# Designing a nanobody against a Fretibacterium Se/S carrier-like protein

The site on this target, a putative Se/S carrier protein-like domain-containing protein from Fretibacterium, posed a problem of mixed chemistry. Oily side chains lay beside charges, hydroxyls and exposed backbone, so a binder had to cover the former without stranding the latter away from water. Every structure and outcome described here was predicted by a structural model, and none was verified by experiment.

Target sequence: MSESTGARHYVLFPDVKNAQSLYELMKAAGVRCTFAPTPREADRCCGLAVLYQDAGERGRIERMAAENGVQVLRFFDGATGDPDRMKFC

Starting nanobody sequence: QVQLVEYGGGSVQAGGYLRLSCVASGSISSFNAMGWYRQAPGKERELVASIFLGINTIYADSVKGRFTISRDNAKNTVYLQMNSLKPEDTAVYYCAAEDHHYDYYDYWGQGTQVTVSS

The two are predicted to dock like this:
Amino acid sequence: MSESTGARHYVLFPDVKNAQSLYELMKAAGVRCTFAPTPREADRCCGLAVLYQDAGERGRIERMAAENGVQVLRFFDGATGDPDRMKFC
Amino acid sequence: QVQLVEYGGGSVQAGGYLRLSCVASGSISSFNAMGWYRQAPGKERELVASIFLGINTIYADSVKGRFTISRDNAKNTVYLQMNSLKPEDTAVYYCAAEDHHYDYYDYWGQGTQVTVSS
């Protein structure tokens, strides 16, 4: 079975612009991440989230956002599994 | 390696419409996301619209209700229907694709110019 490693780690945003900004900073810094639809269980949704692989990167991601004026709603850890099976906003 | 080529750019008057196509040289059915970005001179590149595996679509606030992204996996093509165009939509539009597995941007097109005159 192909599966994601561990729980899914999301950064949630108030809008698409902030999601894009942090995503590009994370990519430039070598943080493994991808765009994802915001999972429905997160209970807040601009529609676009950033999914990152390594839970240990959270502190680095928080610093990137703070240092670059990117607005983050919150960090959210979702259920493990195939994103195709998840309900999304 | 997959190559992406944009078609359909051009000049139109405000209120007009254009349909952009992004044709991939290989299968797009497994990409995590495909999308359209735009960049006007002197401005940062911005995400315009994304489509994920299947049916999830996301739009920048500035284009919601006017632009529609769609994909046709059989033709390896992603479309951007742009209605009610405004001068501020003038930009080079780029198609991009993101493979899954937490990778960097894998593929980008060369861009197509869209110019909207008042």
């Amino acid at each position: 079975m192909s599966e994601s490693t561990g729980a899914r780690h999301y950064v949630l945003f108030p809008d698409v612009k902030n999601a894009q900004s942090l995503y590009e900073l994370m990519k430039a810094a070598g943080v493994r991440c991808t765009f994802a639809p915001t999972p429905r269980e997160a209970d807040r949704c601009c529609g676009l989230a950033v999914l990152y692989q390594d839970a240990g990167e959270r502190g680095r991601i928080e610093r990137m956002a703070a240092e670059n004026g990117v607005q983050v709603l919150r960090f959210f850890d979702g259920a493990t599994g195939d994103p195709d099976r998840m309900k999304f906003c | 390696q997959v190559q992406l080529v944009e078609y359909g750019g051009g000049s139109v008057q405000a209120g007009g419409y254009l349909r952009l196509s992004c044709v991939a040289s290989g299968s797009i059915s497994s990409f995590n996301a495909m999308g359209w970005y735009r960049q006007a001179p002197g401005k940062e590149r911005e995400l315009v619209a994304s489509i994920f595996l299947g049916i999830n679509t996301i739009y920048a606030d500035s284009v919601k209700g006017r632009f529609t992204i769609s994909r046709d996996n059989a033709k390896n093509t992603v479309y951007l229907q742009m209605n009610s165009l405004k001068p501020e939509d003038t930009a080079v539009y780029y198609c991009a694709a993101e493979d899954h597995h937490y990778d960097y941007y894998d593929y980008w097109g060369q861009g197509t110019q869209v110019t909207v005159s008042s």

Numbering runs sequentially along each chain, not by an antibody scheme. Swapped residues always belong to the binder, whose recognition loops are CDR1, CDR2 and CDR3, and the residues they touch belong to the target. Each candidate was made from and compared with the current lead, initially the starting nanobody.

1. The first candidate put lysine in place of Leu53, tyrosine in place of Asn56, leucine in place of Ile58 and aspartate in place of Tyr102. In CDR2, Leu53 had no lasting partner, Asn56 touched target Pro37, and Ile58 touched Gly47 and Leu48. In CDR3, Tyr102 covered a target patch spanning Arg32 to Thr34 and Leu51 to Gln53. The swaps were predicted to make binding far weaker. No reliable complex emerged, although trading a broad ring for a small charge was a plausible cause.

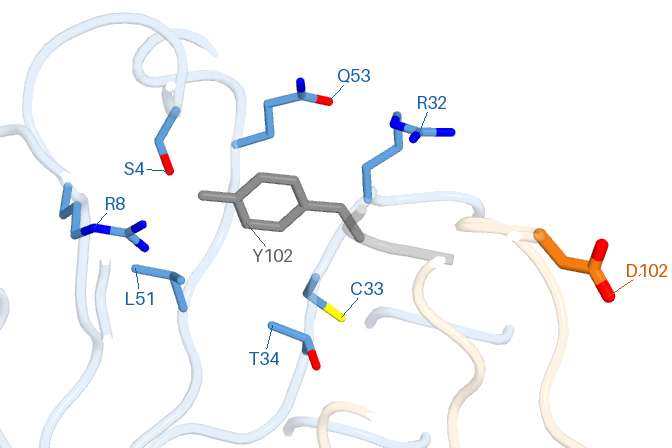
Aspartate in place of Tyr102, overlaid on the earlier pose, with the old side chain gray, the new one orange and target residues, including Arg32, Thr34 and Leu51, blue. The close-ups each come from a single predicted structure, whose polar contacts are dashed; the discussion ignores those that don't recur across predictions.

2. Next came phenylalanine in place of Ala33 and aspartate in place of Glu98. Ala33, in CDR1, lacked a steady contact, while Glu98, in CDR3, hydrogen-bonded to target Tyr23, Thr34 and the Phe35 backbone. In this variant, predicted recognition of the target was greatly improved, and it became the current lead. Phe33 rested against target Phe35. Asp98 kept the Tyr23 and Thr34 bonds, lost the backbone bond and formed a salt bridge with Lys27. Binder Ile58 also reached Pro37, while binder Asn32 lost its bond to Thr34. Ring packing, charge pairing or both could have supplied the gain.

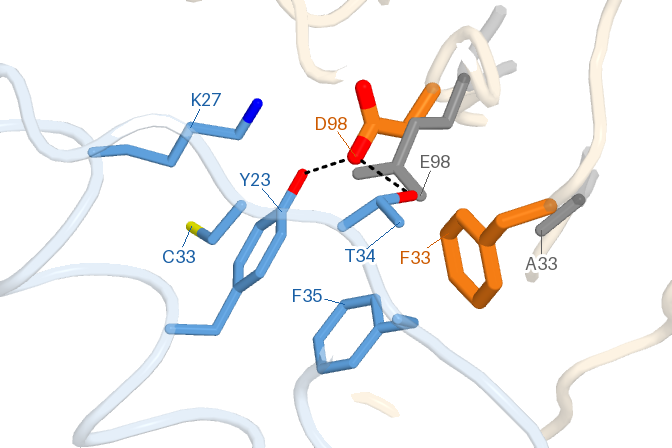
Aspartate in place of Glu98 and phenylalanine in place of Ala33, with target Tyr23, Lys27, Thr34 and Phe35.

3. This candidate carried tyrosine in place of Asn32, tryptophan in place of Phe52, asparagine in place of Asp98 and histidine in place of Tyr102. Asn32 bonded to the target's Phe35 backbone, and Phe52, in CDR2, lay on a hydrophobic strand surface formed by Phe35, Ala36, Pro37 and Leu48. Asp98 paired with Lys27, and Tyr102 covered its patch. The change was predicted to hurt binding badly. The binder could not be placed with confidence, so crowding and the lost charge remained only suspects.

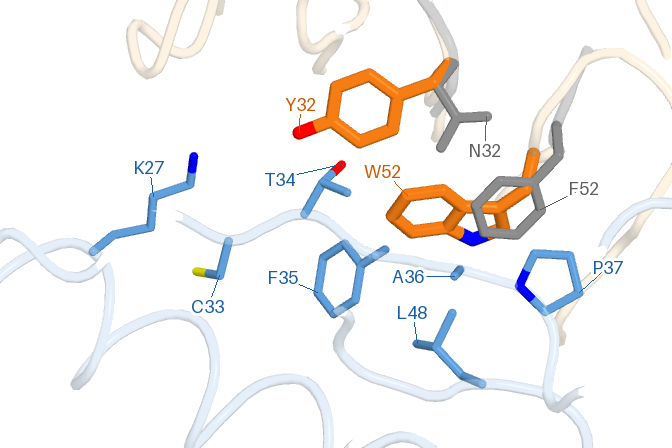
Tryptophan in place of Phe52 and tyrosine in place of Asn32, overlaid on the earlier pose, with target Thr34, Phe35, Pro37 and Leu48.

4. The swaps were valine in place of Phe52, histidine in place of Asp99, glutamate in place of Asp103 and tryptophan in place of Tyr104. Phe52 covered the hydrophobic surface, Asp99 had no stable partner, the Asp103 backbone bonded to target Lys27, and Tyr104 touched Gly30 and Arg32. This form was predicted to grip the target far less tightly. It adopted a different pose, with Trp104 on the patch Tyr102 had occupied. Val52 retained only Phe35 and Leu48, His99 grazed Thr34, and Glu103 held nothing steadily. The new packing apparently failed to repay those losses.

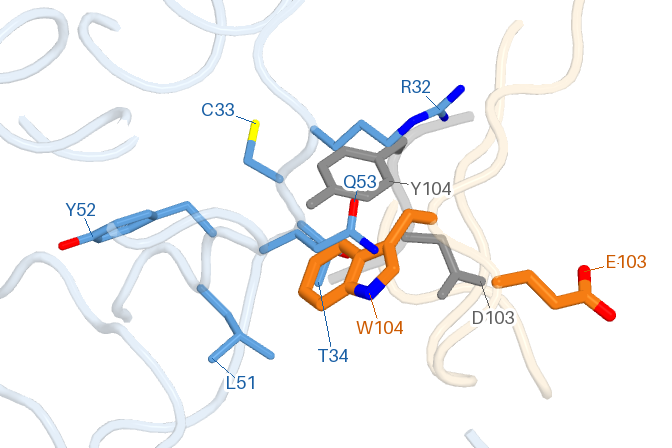
Tryptophan in place of Tyr104 and glutamate in place of Asp103, with the old binder overlaid on the new pose near target Arg32, Leu51 and Tyr52.

5. Here methionine stood in place of both Ile58 and Asp98, glutamine in place of Tyr104 and isoleucine in place of Asp106. Ile58 had touched target Pro37, Gly47 and Leu48, Tyr104 had bonded to the Gly30 backbone, and both aspartates had bonded to Tyr23. With these swaps, affinity was expected to decrease sharply. There was no trustworthy pose, but removing both acids probably deprived the target helix bearing Tyr23 and Lys27 of polar partners.

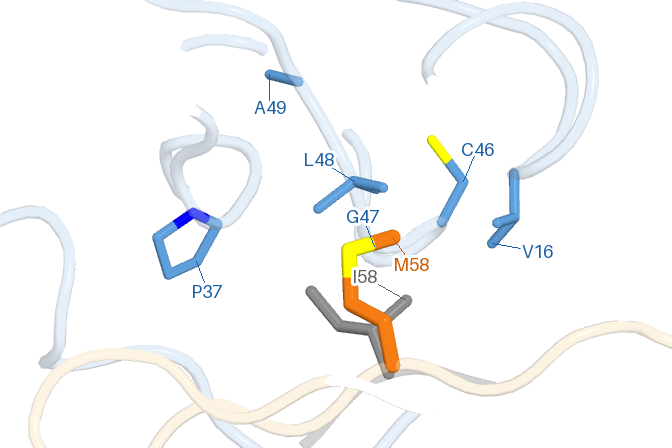
Methionine in place of Ile58, overlaid on the earlier pose, with target Pro37, Gly47 and Leu48.

6. This candidate had arginine in place of Asn32, isoleucine in place of Phe52, serine in place of Asp98 and histidine in place of Tyr104. The old residues engaged, respectively, the target's Phe35 backbone, its hydrophobic surface, the polar groups around Lys27, and Gly30 with Arg32. The set was a large predicted loss for binding. The pose was too uncertain to assign blame, though serine could not have kept the salt bridge.

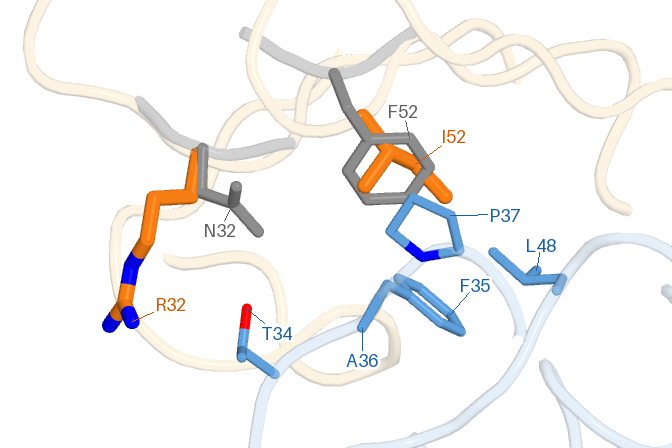
Isoleucine in place of Phe52 and arginine in place of Asn32, overlaid on the earlier pose, with target Thr34, Phe35 and Leu48.

7. Next were serine in place of Leu53, glutamate in place of both Asn56 and Asp98, and phenylalanine in place of Tyr104. Leu53 had no regular partner, Asn56 touched target Pro37, Asp98 engaged Tyr23, Lys27 and Thr34, and Tyr104 met Gly30 and Arg32. The swaps made predicted binding stronger, and all were carried into the current lead. Ser53 stayed free, and Glu56 still touched Pro37. The restored Glu98 kept Lys27 and leaned on Thr34 as well as bonding to it, but lost Tyr23. Phe104 kept its packing without the Gly30 hydrogen bond. These modest changes did not single out a cause.

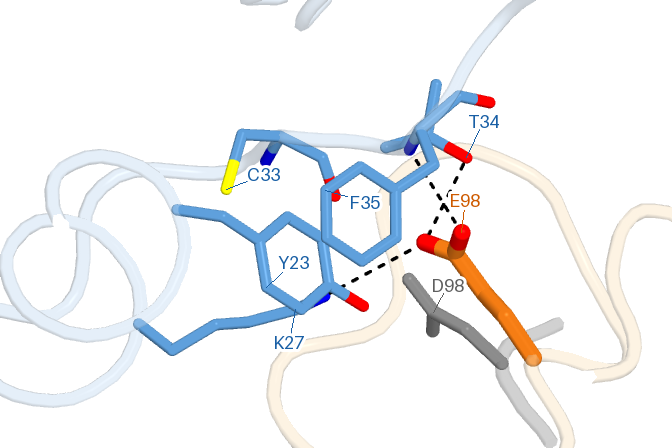
Glutamate in place of Asp98, with target Tyr23, Lys27 and Thr34.

8. This candidate put leucine in place of Phe31 and glutamate in place of Tyr102. Phe31 had no persistent contact, whereas Tyr102 covered its patch and bonded through its backbone to target Arg32. Predicted recognition was poorer than in the current lead. The pose shifted, Glu102 disengaged, and neighbouring CDR3 contacts were lost. Leu31 reached target Phe88 and binder Asp106 paired with Lys27, but these gains seemingly could not replace the ring.

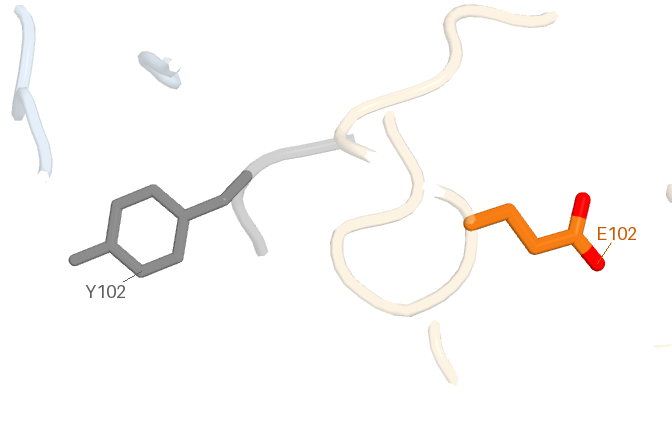
Glutamate in place of Tyr102, with the old binder overlaid on the new pose and no target residue near enough to draw.

9. The swaps were leucine in place of Ser53, asparagine in place of Glu56, and tyrosine in place of both His100 and Phe104. Ser53 and His100 had no steady partners, Glu56 touched target Pro37, and Phe104 touched Gly30 and Arg32. The change severely hurt modelled binding, leaving no dependable pose to explain why. Tyr100 was the only residue new to the series, but the other swaps undid parts of a successful set, so it could not be blamed alone.

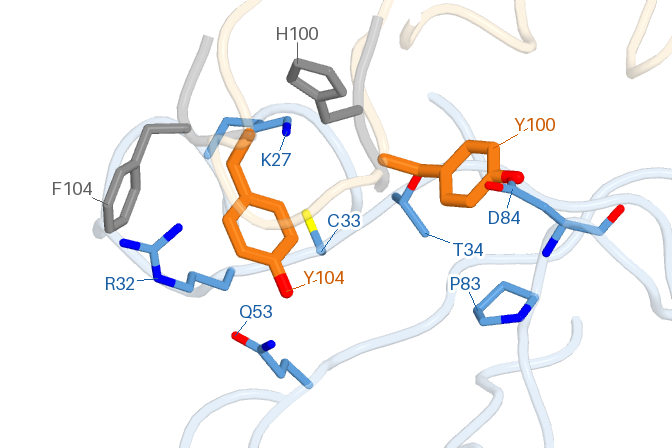
Tyrosine in place of both Phe104 and His100, overlaid on the earlier pose, with target Lys27, Arg32 and Thr34.

10. This candidate carried arginine in place of Phe33, which lay against target Phe35, and leucine in place of Tyr102, which covered its patch. This form was expected to grip much less tightly. Arg33 still touched Phe35, but Leu102 missed Arg32 and Tyr52, and binder Ile58 and His101 lost Pro37 and Thr34, respectively. Flat rings probably fitted these surfaces better than a charged or branched chain did.

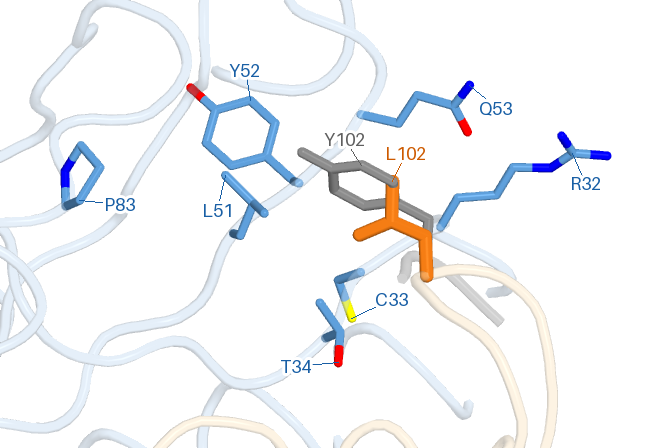
Leucine in place of Tyr102, with target Arg32, Thr34, Leu51 and Tyr52.

11. Next came leucine in place of Phe52, phenylalanine in place of Tyr59, glutamate in place of Tyr102 and tyrosine in place of Phe104. Phe52 and Tyr102 covered their usual surfaces, Tyr59 brushed target Val16, and Phe104 touched Gly30 and Arg32. With these swaps, affinity was predicted to fall steeply. Leu52 and Phe59 kept the same partners, but Glu102 retained only its backbone bond to Arg32. Tyr104 moved onto Arg32, Cys33 and Thr34, and the bonds to Lys27 rearranged. Lost packing at binder position 102 was again a likely contributor.

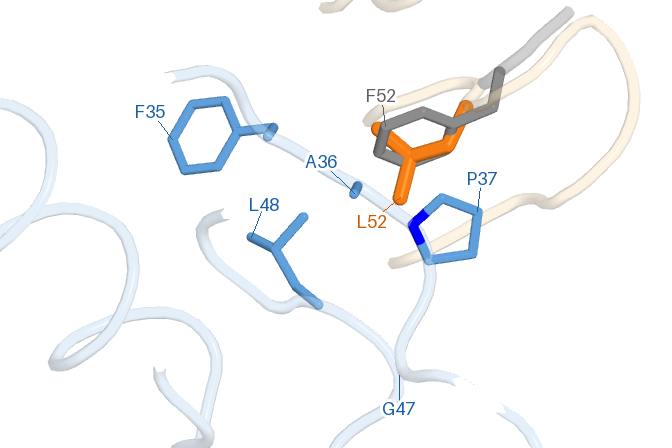
Leucine in place of Phe52, with target Phe35, Ala36, Pro37 and Leu48.

12. In CDR1, isoleucine went in place of Asn32 and methionine in place of Phe33. Asn32 had bonded to target Thr34 and the Phe35 backbone, while Phe33 had rested on Phe35. The pair was a large loss for computed binding. Met33 still met Phe35, but Ile32 disengaged, binder Glu98 lost its salt bridge and binder Ile58 left Pro37. An isoleucine side chain cannot hydrogen-bond, which probably loosened the hold on this strand.

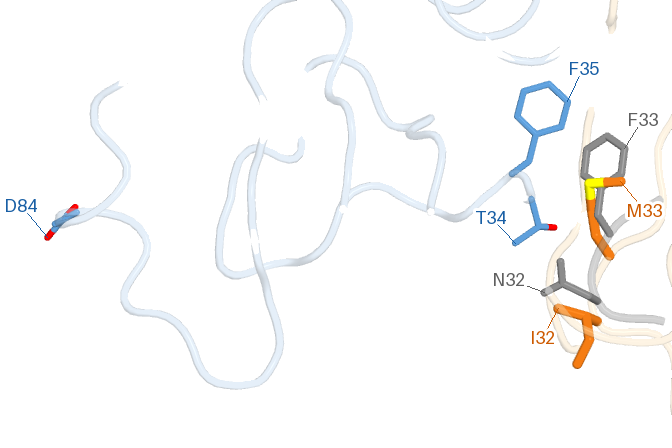
Isoleucine in place of Asn32 and methionine in place of Phe33, with target Thr34, Phe35 and Asp84.

13. This candidate had alanine in place of Phe52, from the hydrophobic surface, and phenylalanine in place of Tyr102, from the patch around target Leu51. The swaps made predicted binding much weaker, and no convincing arrangement was found. Removing the ring at binder position 52 was the larger chemical change, though the lost tyrosine hydroxyl might also have mattered.

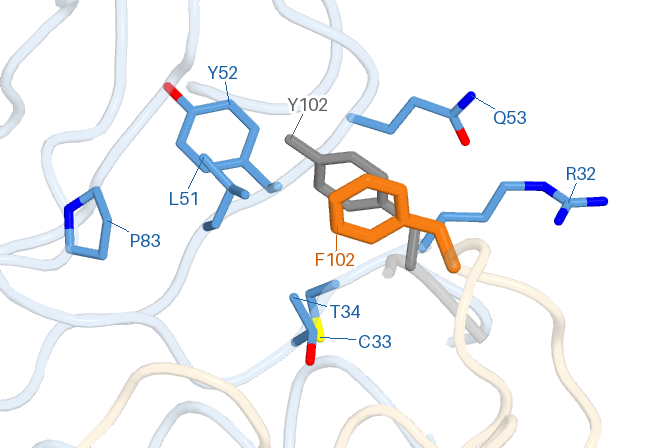
Phenylalanine in place of Tyr102, with target Arg32, Thr34, Leu51 and Gln53.

14. The swaps were isoleucine in place of Phe52, methionine in place of Ile58, serine in place of His101 and glutamate in place of Asp103. Phe52 and Ile58 shared target Pro37 and Leu48, His101 touched Thr34, and the Asp103 backbone bonded to Lys27. Modelled recognition was far poorer than in the current lead. Every new residue kept its predecessor's partners, so the contacts did not explain the result.

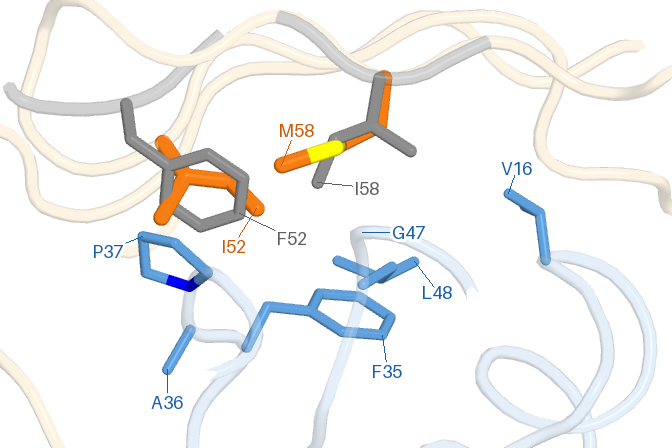
Isoleucine in place of Phe52 and methionine in place of Ile58, with target Phe35, Pro37, Gly47 and Leu48.

15. Here leucine stood in place of both Phe52 and Phe104, serine in place of Glu98 and methionine in place of Tyr105. Phe52 had covered the hydrophobic surface, Phe104 had met target Gly30 and Arg32, Glu98 had held Lys27 and Thr34, and Tyr105 had no lasting contact. The change was computed to hurt binding greatly. With the pose unresolved, the missing rings and acid were only possible explanations.

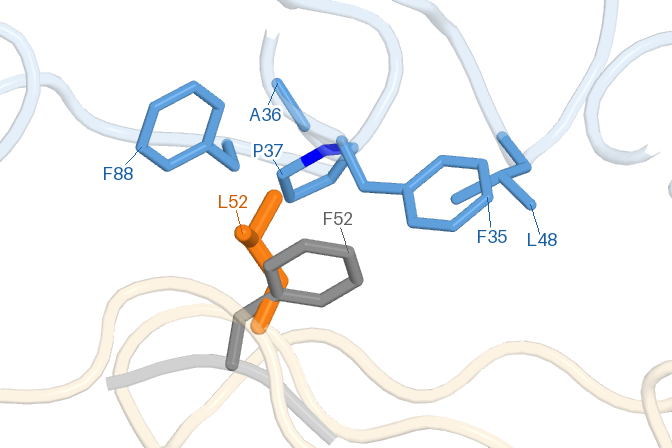
Leucine in place of Phe52, overlaid on the earlier pose, with target Phe35, Pro37 and Leu48.

16. This candidate put aspartate in place of Glu98, proline in place of Tyr102, glutamate in place of Phe104 and isoleucine in place of Tyr105. Glu98 held target Lys27 and Thr34, Tyr102 and Phe104 both lay against Arg32, and Tyr105 had no steady partner. This form was predicted to grip far less tightly and could not be positioned reliably. Aspartate had served in an earlier lead, so suspicion fell more on the lost rings and on proline's constraint of the CDR3 backbone.

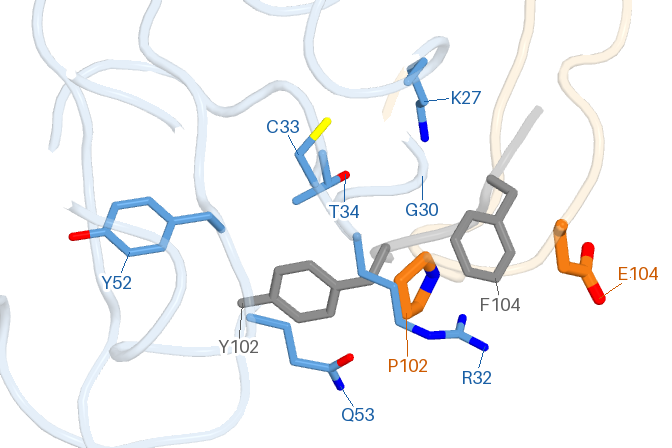
Proline in place of Tyr102 and glutamate in place of Phe104, overlaid on the earlier pose, with target Gly30, Arg32, Thr34 and Tyr52.

Candidate 7 was the best design overall, with a confidently modelled interface and far better predicted binding than the start. It carried phenylalanine in place of Ala33, serine in place of Leu53, glutamate in place of Asn56 and phenylalanine in place of Tyr104, while position 98 had returned to glutamate.

Final nanobody sequence: QVQLVEYGGGSVQAGGYLRLSCVASGSISSFNFMGWYRQAPGKERELVASIFSGIETIYADSVKGRFTISRDNAKNTVYLQMNSLKPEDTAVYYCAAEDHHYDFYDYWGQGTQVTVSS

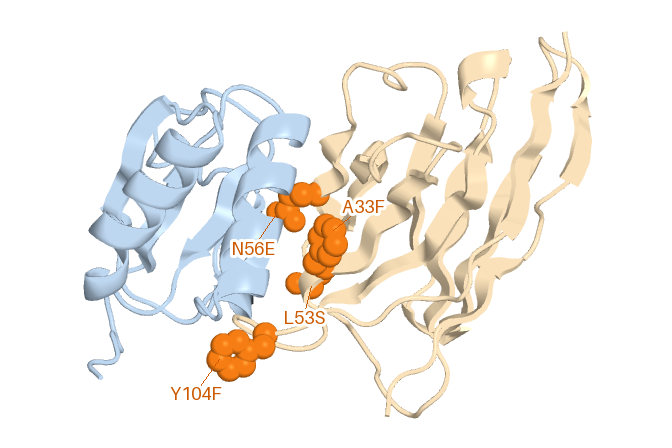
The whole final complex, with the target pale blue, the binder pale orange and the side chains that differ from the start as orange spheres.

The predictions favored aromatic cover for the target's strands: binder Phe33 against target Phe35, Phe52 across the hydrophobic surface, and Tyr102 over the patch from Arg32 to Thr34 and Leu51 to Gln53. Binder Ile58 and Phe104 extended that packing, while framework Tyr37, Arg45 and Leu47 gathered around target Gln20. For the polar groups, the favored binder offered a hydrogen-bonding amide at position 32 for target Thr34 and the Phe35 backbone, an acid of either length at 98 for Lys27 and Thr34, and Asp106 for Tyr23.

The predictions argued against replacing the binder's rings at 33, 52 or 102, putting an acid at 102, removing the charge at 98 or making 32 hydrophobic. Even conservative swaps that preserved the same partners could fare badly in the model. Because every candidate combined several swaps, these preferences were inferences from recurring patterns, and none was isolated.